Scientist: This site is a largely helical patch of leucines and a proline, bordered by charged side chains. How does a binder cover the greasy part while accommodating the charges? The target is a cytoplasmic protein from Alicycliphilus denitrificans, possibly a single domain of it.

Target: MEIAGCTAQRLRLLLEREMPFGKHRGTVIADLPANYLHWFAREGFPRGEIGQLLALMYEIDHNGLRELLAPLRA

Starting 88-residue minibinder: MISEKDIEILEELIKKFEPVKEEDFSEFSEDIKEIVKEIEEYIEKALKAAEEGDEEEFKKIAELLVELIIILVLLVKREKKKAAKASQ

Folding the sequences together gives this model.
């Protein structure tokens, strides 16, 4: 269950952090398009925190969970 | 009484949880079973908060449920990949 706490912190960061580079620079990670996330899944996620956030957001979107983030956006 | 919007949030969370709950947990790890138990307990607490009109408590529980259900779905997906590979 300790992993759940770390994942919870990253979930909230998805709603706060912005993409720091690329054609979607400045877009909140949780708002990134599915096809952009899929491109990273195919080509490889960057190392570091941004890569962890992109991978998490990809999995959320891939599993149809994107809309569940709404309670956290408030 | 809580708002219609709050009820809709809880209903959506339960809808995402139902497919996982319907799976046979005999092959799942104890970590997954524990998370399922926690989600069920917090759903009950959310319903109680809704009946009592405690919107602040309901919102806190809803946020926790979002986190737990996302974790559960991702863990179950991992376990299903392992089970499929092992079953040949």
């Amino acid at each position: 269950m300790e992993i759940a706490g770390c994942t919870a912190q990253r979930l909230r960061l998805l709603l706060e952090r912005e993409m720091p580079f690329g054609k979607h620079r400045g877009t909140v990670i949780a708002d990134l398009p599915a096809n952009y996330l899929h491109w990273f899944a195919r080509e490889g996620f960057p190392r570091g925190e941004i890569g962890q956030l992109l991978a998490l957001m990809y999995e959320i979107d891939h599993n149809g969970l994107r809309e569940l983030l709404a309670p956290l956006r408030a | 009484m809580i708002s219609e919007k709050d009820i809709e949030i809880l209903e959506e969370l339960i809808k995402k949880f139902e497919p996982v709950k319907e799976e046979d947990f005999s092959e799942f790890s104890e970590d997954i079973k524990e998370i399922v138990k926690e989600i069920e307990e917090y759903i009950e607490k959310a319903l109680k908060a809704a009946e009592e009109g405690d919107e602040e408590e309901f919102k806190k529980i809803a946020e926790l449920l979002v986190e737990l259900i996302i974790i559960l779905v991702l863990l179950v997906k991992r376990e299903k990949k392992k089970a499929a590979k092992a079953s040949q």

Colleague: All structures and outcomes here are computed predictions, with no assay behind them. The binder mainly uses its first and third helices. Initially, its Ile70 lies against target Leu11, Ile60 and Leu65, while its Glu67 and Lys77 form salt bridges with target Arg12 and Glu59. Each mutant is built on and compared with the best so far, the working design.

Scientist: What does Val66 to Ala do in the third helix?

Colleague: It ranks higher and becomes the working design. Valine touches target Pro71 and Leu72; alanine keeps only Pro71, and binder Lys77 gains a hydrogen bond to target Asn63. A smaller, helix-friendly residue may let the surfaces settle together.

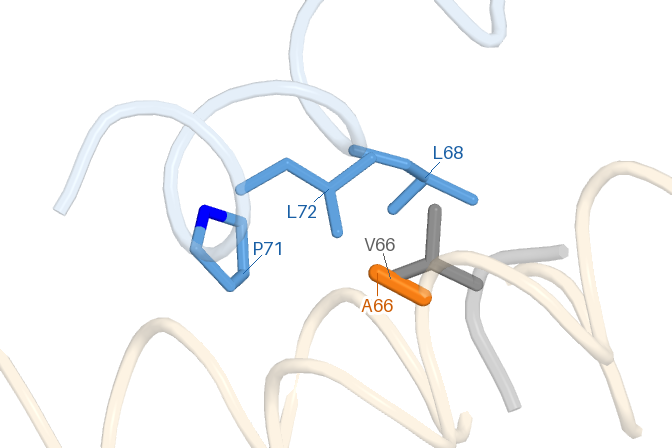
Val66 to Ala near target Leu68, Pro71 and Leu72, with the old side chain gray, the new one orange and target residues blue. Here and below, any dashes link polar atoms that lie close in one sampled model; the text counts only contacts that most of the models share.

Scientist: And Ala66 to Met with Lys77 to Ser, in the same helix?

Colleague: Predicted binding is weaker. Methionine still rests on target Pro71, gaining no partner for its bulk, while serine loses lysine's hydrogen bond to target Asn63. Either could be responsible.

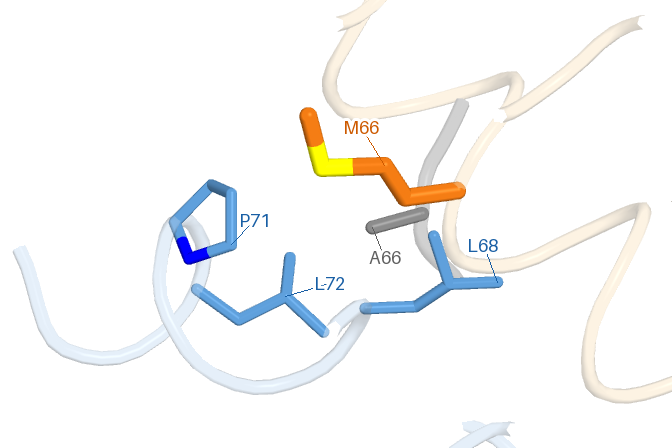
Ala66 to Met beside target Leu68, Pro71 and Leu72.

Scientist: What about Lys16 to Glu in the first helix, with Glu67 to Phe in the third?

Colleague: The calculation disfavors the pair. Phenylalanine extends glutamate's contacts with target Leu11 and Leu72 to Ala8 and Arg12. Residue 16 stays against target Leu65 and Leu68, but glutamate cannot donate lysine's hydrogen bond to the target's Gly64 backbone, one plausible cost.

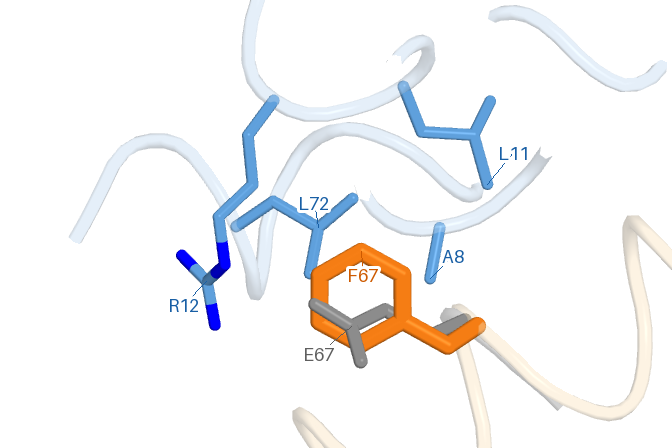
Glu67 to Phe among target Ala8, Leu11, Arg12 and Leu72.

Scientist: Suppose Glu67 to Phe accompanies Ile70 to Leu instead?

Colleague: That mutant ranks far lower. The original residues together cover target Leu11, Ile60, Leu68 and Leu72, but the mutant has no reliably predicted placement, so its contacts cannot explain the drop.

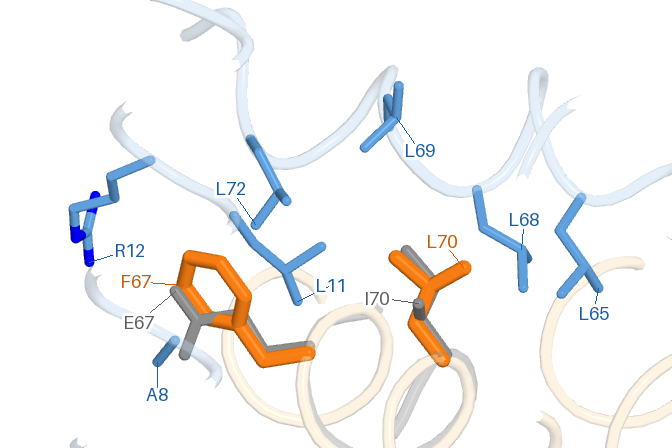
Ile70 to Leu and Glu67 to Phe, with target residues including Leu11, Arg12, Leu68 and Leu72.

Scientist: How do Glu12 to Trp and Lys16 to Leu fare in the first helix?

Colleague: They are predicted to be strongly deleterious. Tryptophan lies against the target's Glu67, removing a close approach of like charges. Leucine, however, keeps only target Leu68, losing Leu65 and the Gly64 hydrogen bond. Relieving repulsion apparently does not compensate.

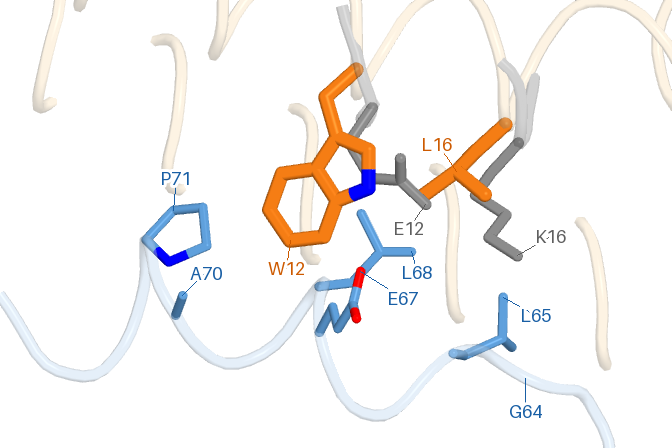
Lys16 to Leu and Glu12 to Trp near target Gly64, Leu65, Glu67 and Leu68.

Scientist: Next, Leu13 to Phe in the first helix, with Lys77 to His?

Colleague: The pair is predicted to be neutral, so the working design stays. Phenylalanine adds target Pro71 to leucine's contact with Leu68. Histidine loses the hydrogen bond to target Asn63, while binder Arg78 pairs with target Glu59. Gains and losses may cancel.

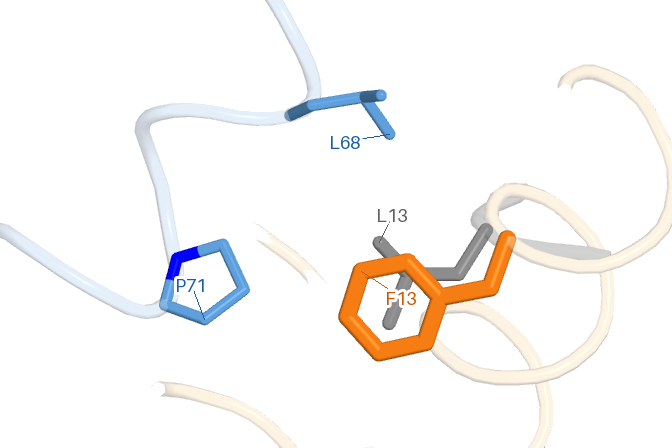
Leu13 to Phe beside target Leu68 and Pro71.

Scientist: What of Ala62 to Leu and Leu75 to Lys, both in the third helix?

Colleague: This mutant is superior by the score, and both substitutions carry forward. Alanine only grazes target Pro71, whereas leucine reaches far enough to pack against its ring. Position 75 goes from brushing target Ile3 to no lasting contact, so lysine may suit the exposure. Binder Ile70 also gains target Leu69, and binder Arg78 bridges to Glu59. Neither substitution can take sole credit.

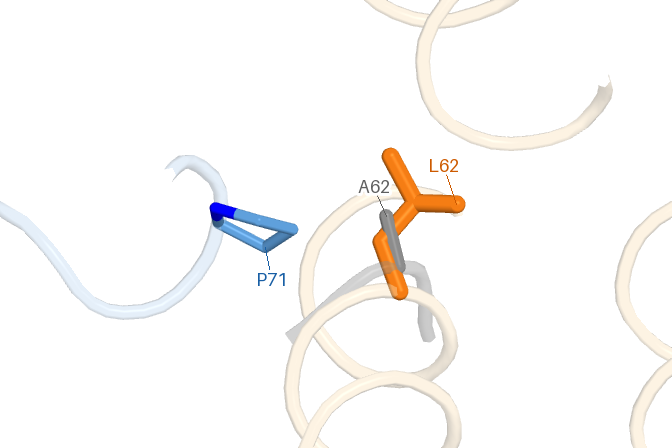
Ala62 to Leu next to target Pro71.

Scientist: And Lys5 to Arg, early in the first helix?

Colleague: Its rank is essentially unchanged, and it is not kept. Lysine has no stable partner and arginine merely skims target Ala70, suggesting a peripheral position.

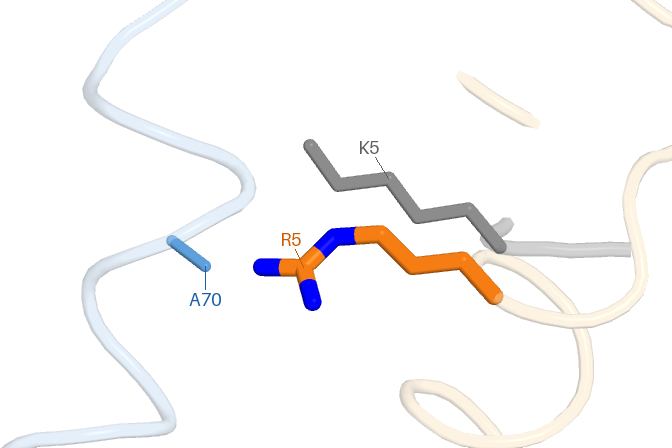
Lys5 to Arg near target Ala70.

Scientist: What happens with Glu12 to Trp plus Glu34 to Arg, in the second helix?

Colleague: Predicted binding is much weaker. Arginine only brushes target Met1. Tryptophan settles on target Glu67 and Leu68, which glutamate scarcely reached, while binder Lys16 loses both Leu68 and its Gly64 hydrogen bond. Both Trp12 mutants fall steeply, so the ring may crowd this edge, though it never appears alone.

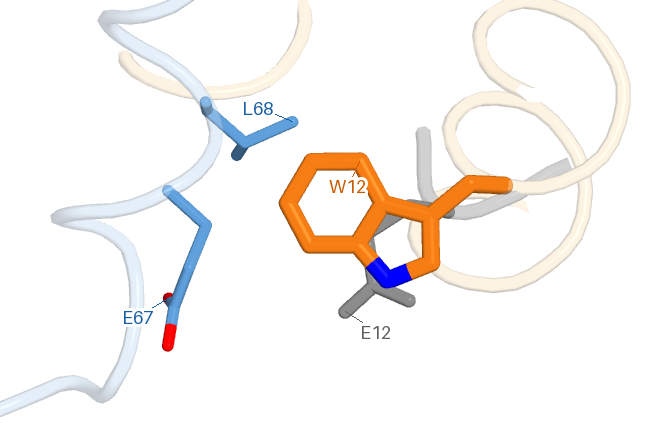
Glu12 to Trp beside target Glu67 and Leu68.

Scientist: How about combining Lys16 to Glu with Ile70 to Leu?

Colleague: The calculation strongly disfavors it. The Gly64 hydrogen bond disappears, residue 70 trades target Leu69 for Leu65, and binder Glu67 loses target Leu11 and Leu72. Both Leu70 mutants drop sharply, hinting that isoleucine's branching close to the backbone fits this hydrophobic cluster better.

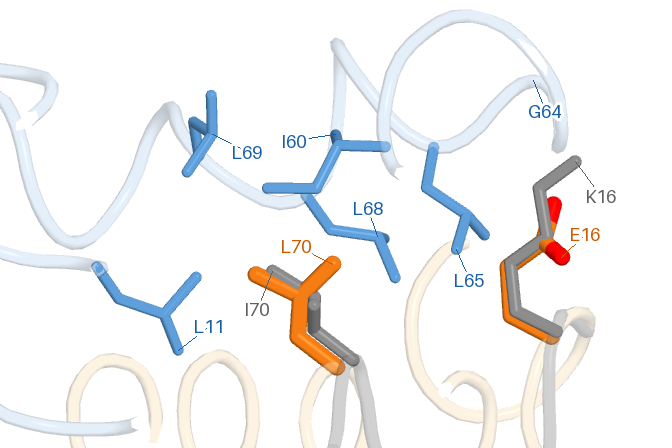
Ile70 to Leu and Lys16 to Glu with target Leu11, Ile60, Gly64, Leu65, Leu68 and Leu69.

Scientist: And Glu34 to Gln with Glu67 to Tyr?

Colleague: That is inferior by the score. Neither residue at 34 holds a target contact. Tyrosine keeps glutamate's packing against target Ala8, Leu11 and Leu72, but can only lie against Arg12, where glutamate formed a salt bridge. Losing that charge pairing is the likelier cause.

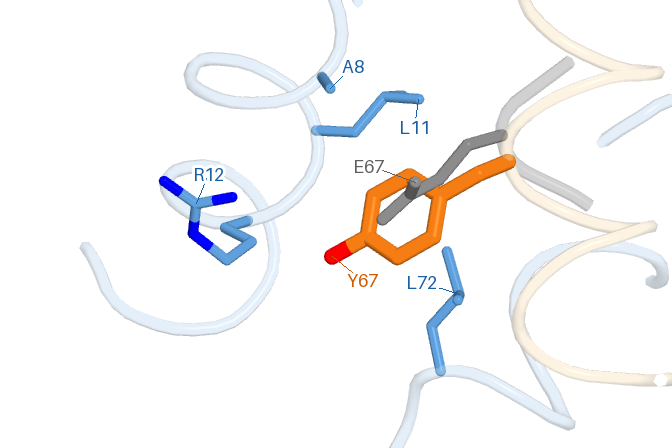
Glu67 to Tyr among target Ala8, Leu11, Arg12 and Leu72.

Scientist: What follows from the binder's Leu68 to Phe and Leu74 to Ile, in the third helix?

Colleague: The mutant ranks about level and is set aside. Position 68 loses a glancing contact with target Ala4. Residue 74 keeps target Glu59 but exchanges Asn63 and Leu65 for Leu56 and Ile60. Binder Lys16 moves its hydrogen bond from the target's Gly64 backbone to that of Asn63, so this may be an equivalent arrangement.

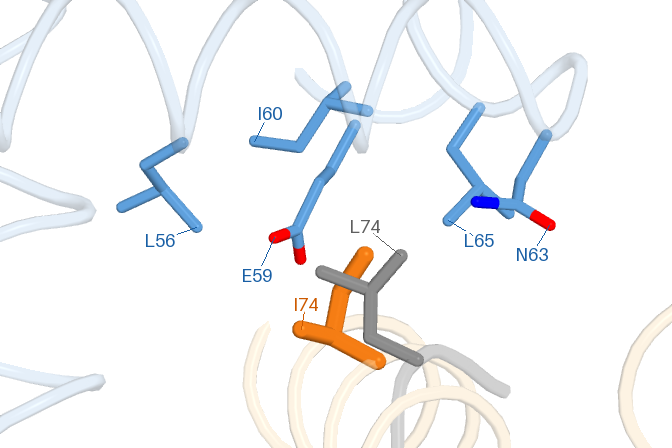
Leu74 to Ile near target Leu56, Glu59, Ile60, Asn63 and Leu65.

Scientist: Then Leu10 to Phe with Leu13 to Met, in the first helix?

Colleague: The pair is predicted to be beneficial and joins the working design. Flexible methionine spans target Leu68 and Pro71, where leucine met only Leu68. Binder Glu12 and Ile69 also gain Leu68, and binder Ala66 shifts from Pro71 to Leu72. Position 10 has no steady target contact either way, though it could act through the binder's own packing. Phe13 also reached Pro71 in a neutral mutant, so that contact may not be the whole explanation.

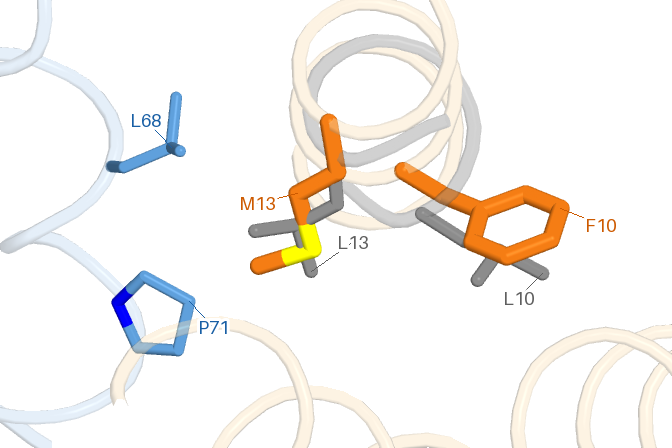
Leu13 to Met and Leu10 to Phe, with target Leu68 and Pro71.

Scientist: What about Lys5 to Arg together with Arg78 to Gly, in the third helix?

Colleague: Predicted binding hardly changes, and neither is adopted. Arg5 again just grazes target Ala70. Arg78 has no persistent partner in this working design, so glycine has little to lose at the interface.

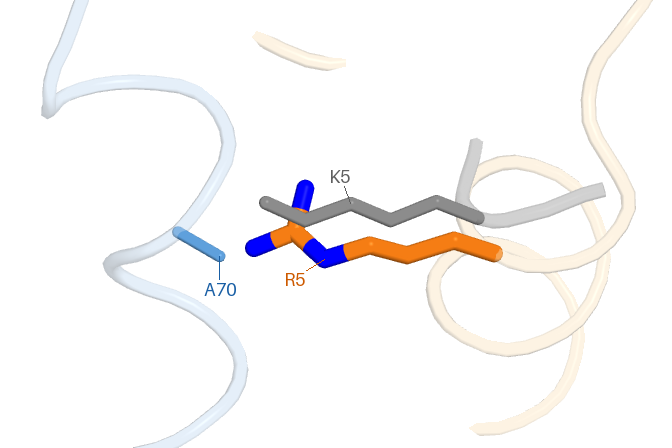
Lys5 to Arg beside target Ala70.

Scientist: And Leu62 to Val with Ile71 to Tyr, in the third helix?

Colleague: They rank lower. Valine still meets target Pro71, and tyrosine adds target Ile3 to isoleucine's contact with Thr7. Yet binder Ala66 loses target Leu72, and binder Ile70 loses Leu69. The altered sizes may shift the helix, sacrificing central packing.

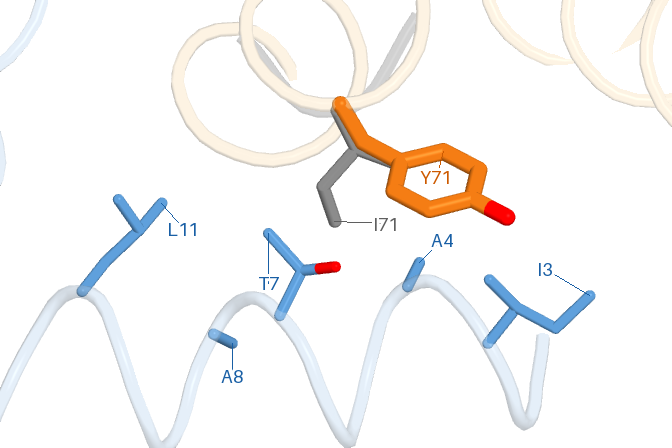
Ile71 to Tyr near target Ile3, Ala4, Thr7, Ala8 and Leu11.

Scientist: What do Lys16 to Thr and Ala66 to Gln give?

Colleague: The mutant is far inferior by the score, and no trustworthy complex emerges. Threonine is probably too short to replace lysine's bond to target Gly64, and glutamine would put a larger, polar group where alanine meets target Leu72. Both explanations are conjecture.

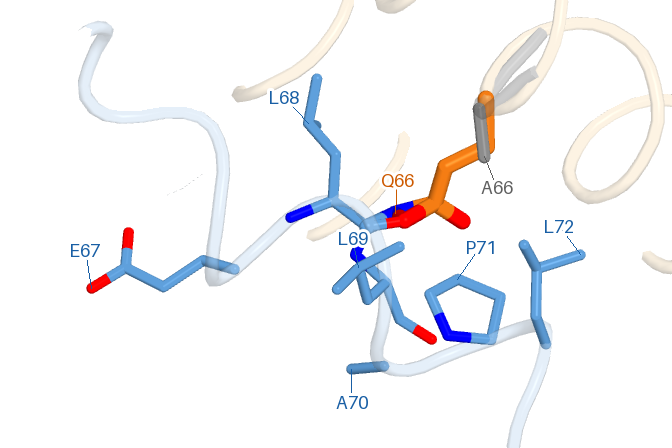
Ala66 to Gln with target residues Glu67 through Leu72.

Scientist: Which design is best overall?

Colleague: The one carrying Leu10 to Phe, Leu13 to Met, Ala62 to Leu, Val66 to Ala and Leu75 to Lys. It ranks far higher than the start, with a confidently predicted interface.

Final design: MISEKDIEIFEEMIKKFEPVKEEDFSEFSEDIKEIVKEIEEYIEKALKAAEEGDEEEFKKILELLAELIIILVLKVKREKKKAAKASQ

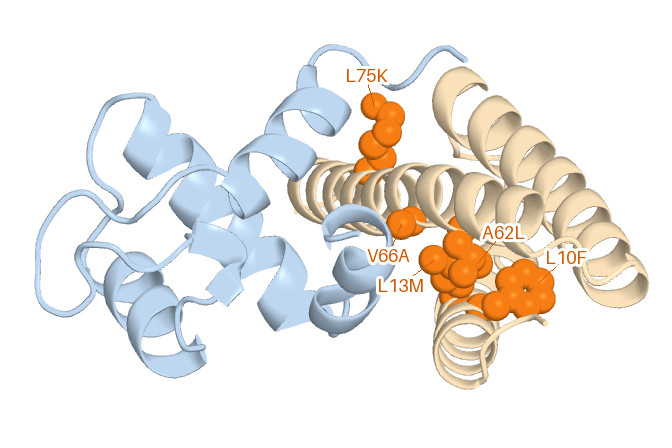
The final complex, with the target pale blue, the binder pale orange and side chains that differ from the start as orange spheres.

Scientist: So what does this target want from a binder?

Colleague: The predictions favor a closely fitted hydrophobic center. Binder Ile70 sits among target Leu11, Ile60, Leu65, Leu68 and Leu69, supported by binder Ile69, Val73 and an aliphatic residue at 74. Binder Ile9, Met13 and Leu62 cover target Pro71, while position 66 does best with a small alanine.

Around that center, they favor binder Lys16 donating a hydrogen bond to the target's backbone and binder Glu67 pairing with target Arg12. Binder Lys77 can bridge to target Glu59, though it appears more replaceable.

They disfavor mutants with tryptophan at binder position 12, a replacement for Lys16, larger residues at 66, aromatics at 67 or 71, or leucine at 70. Those warnings come mostly from paired substitutions, so individual blame remains uncertain.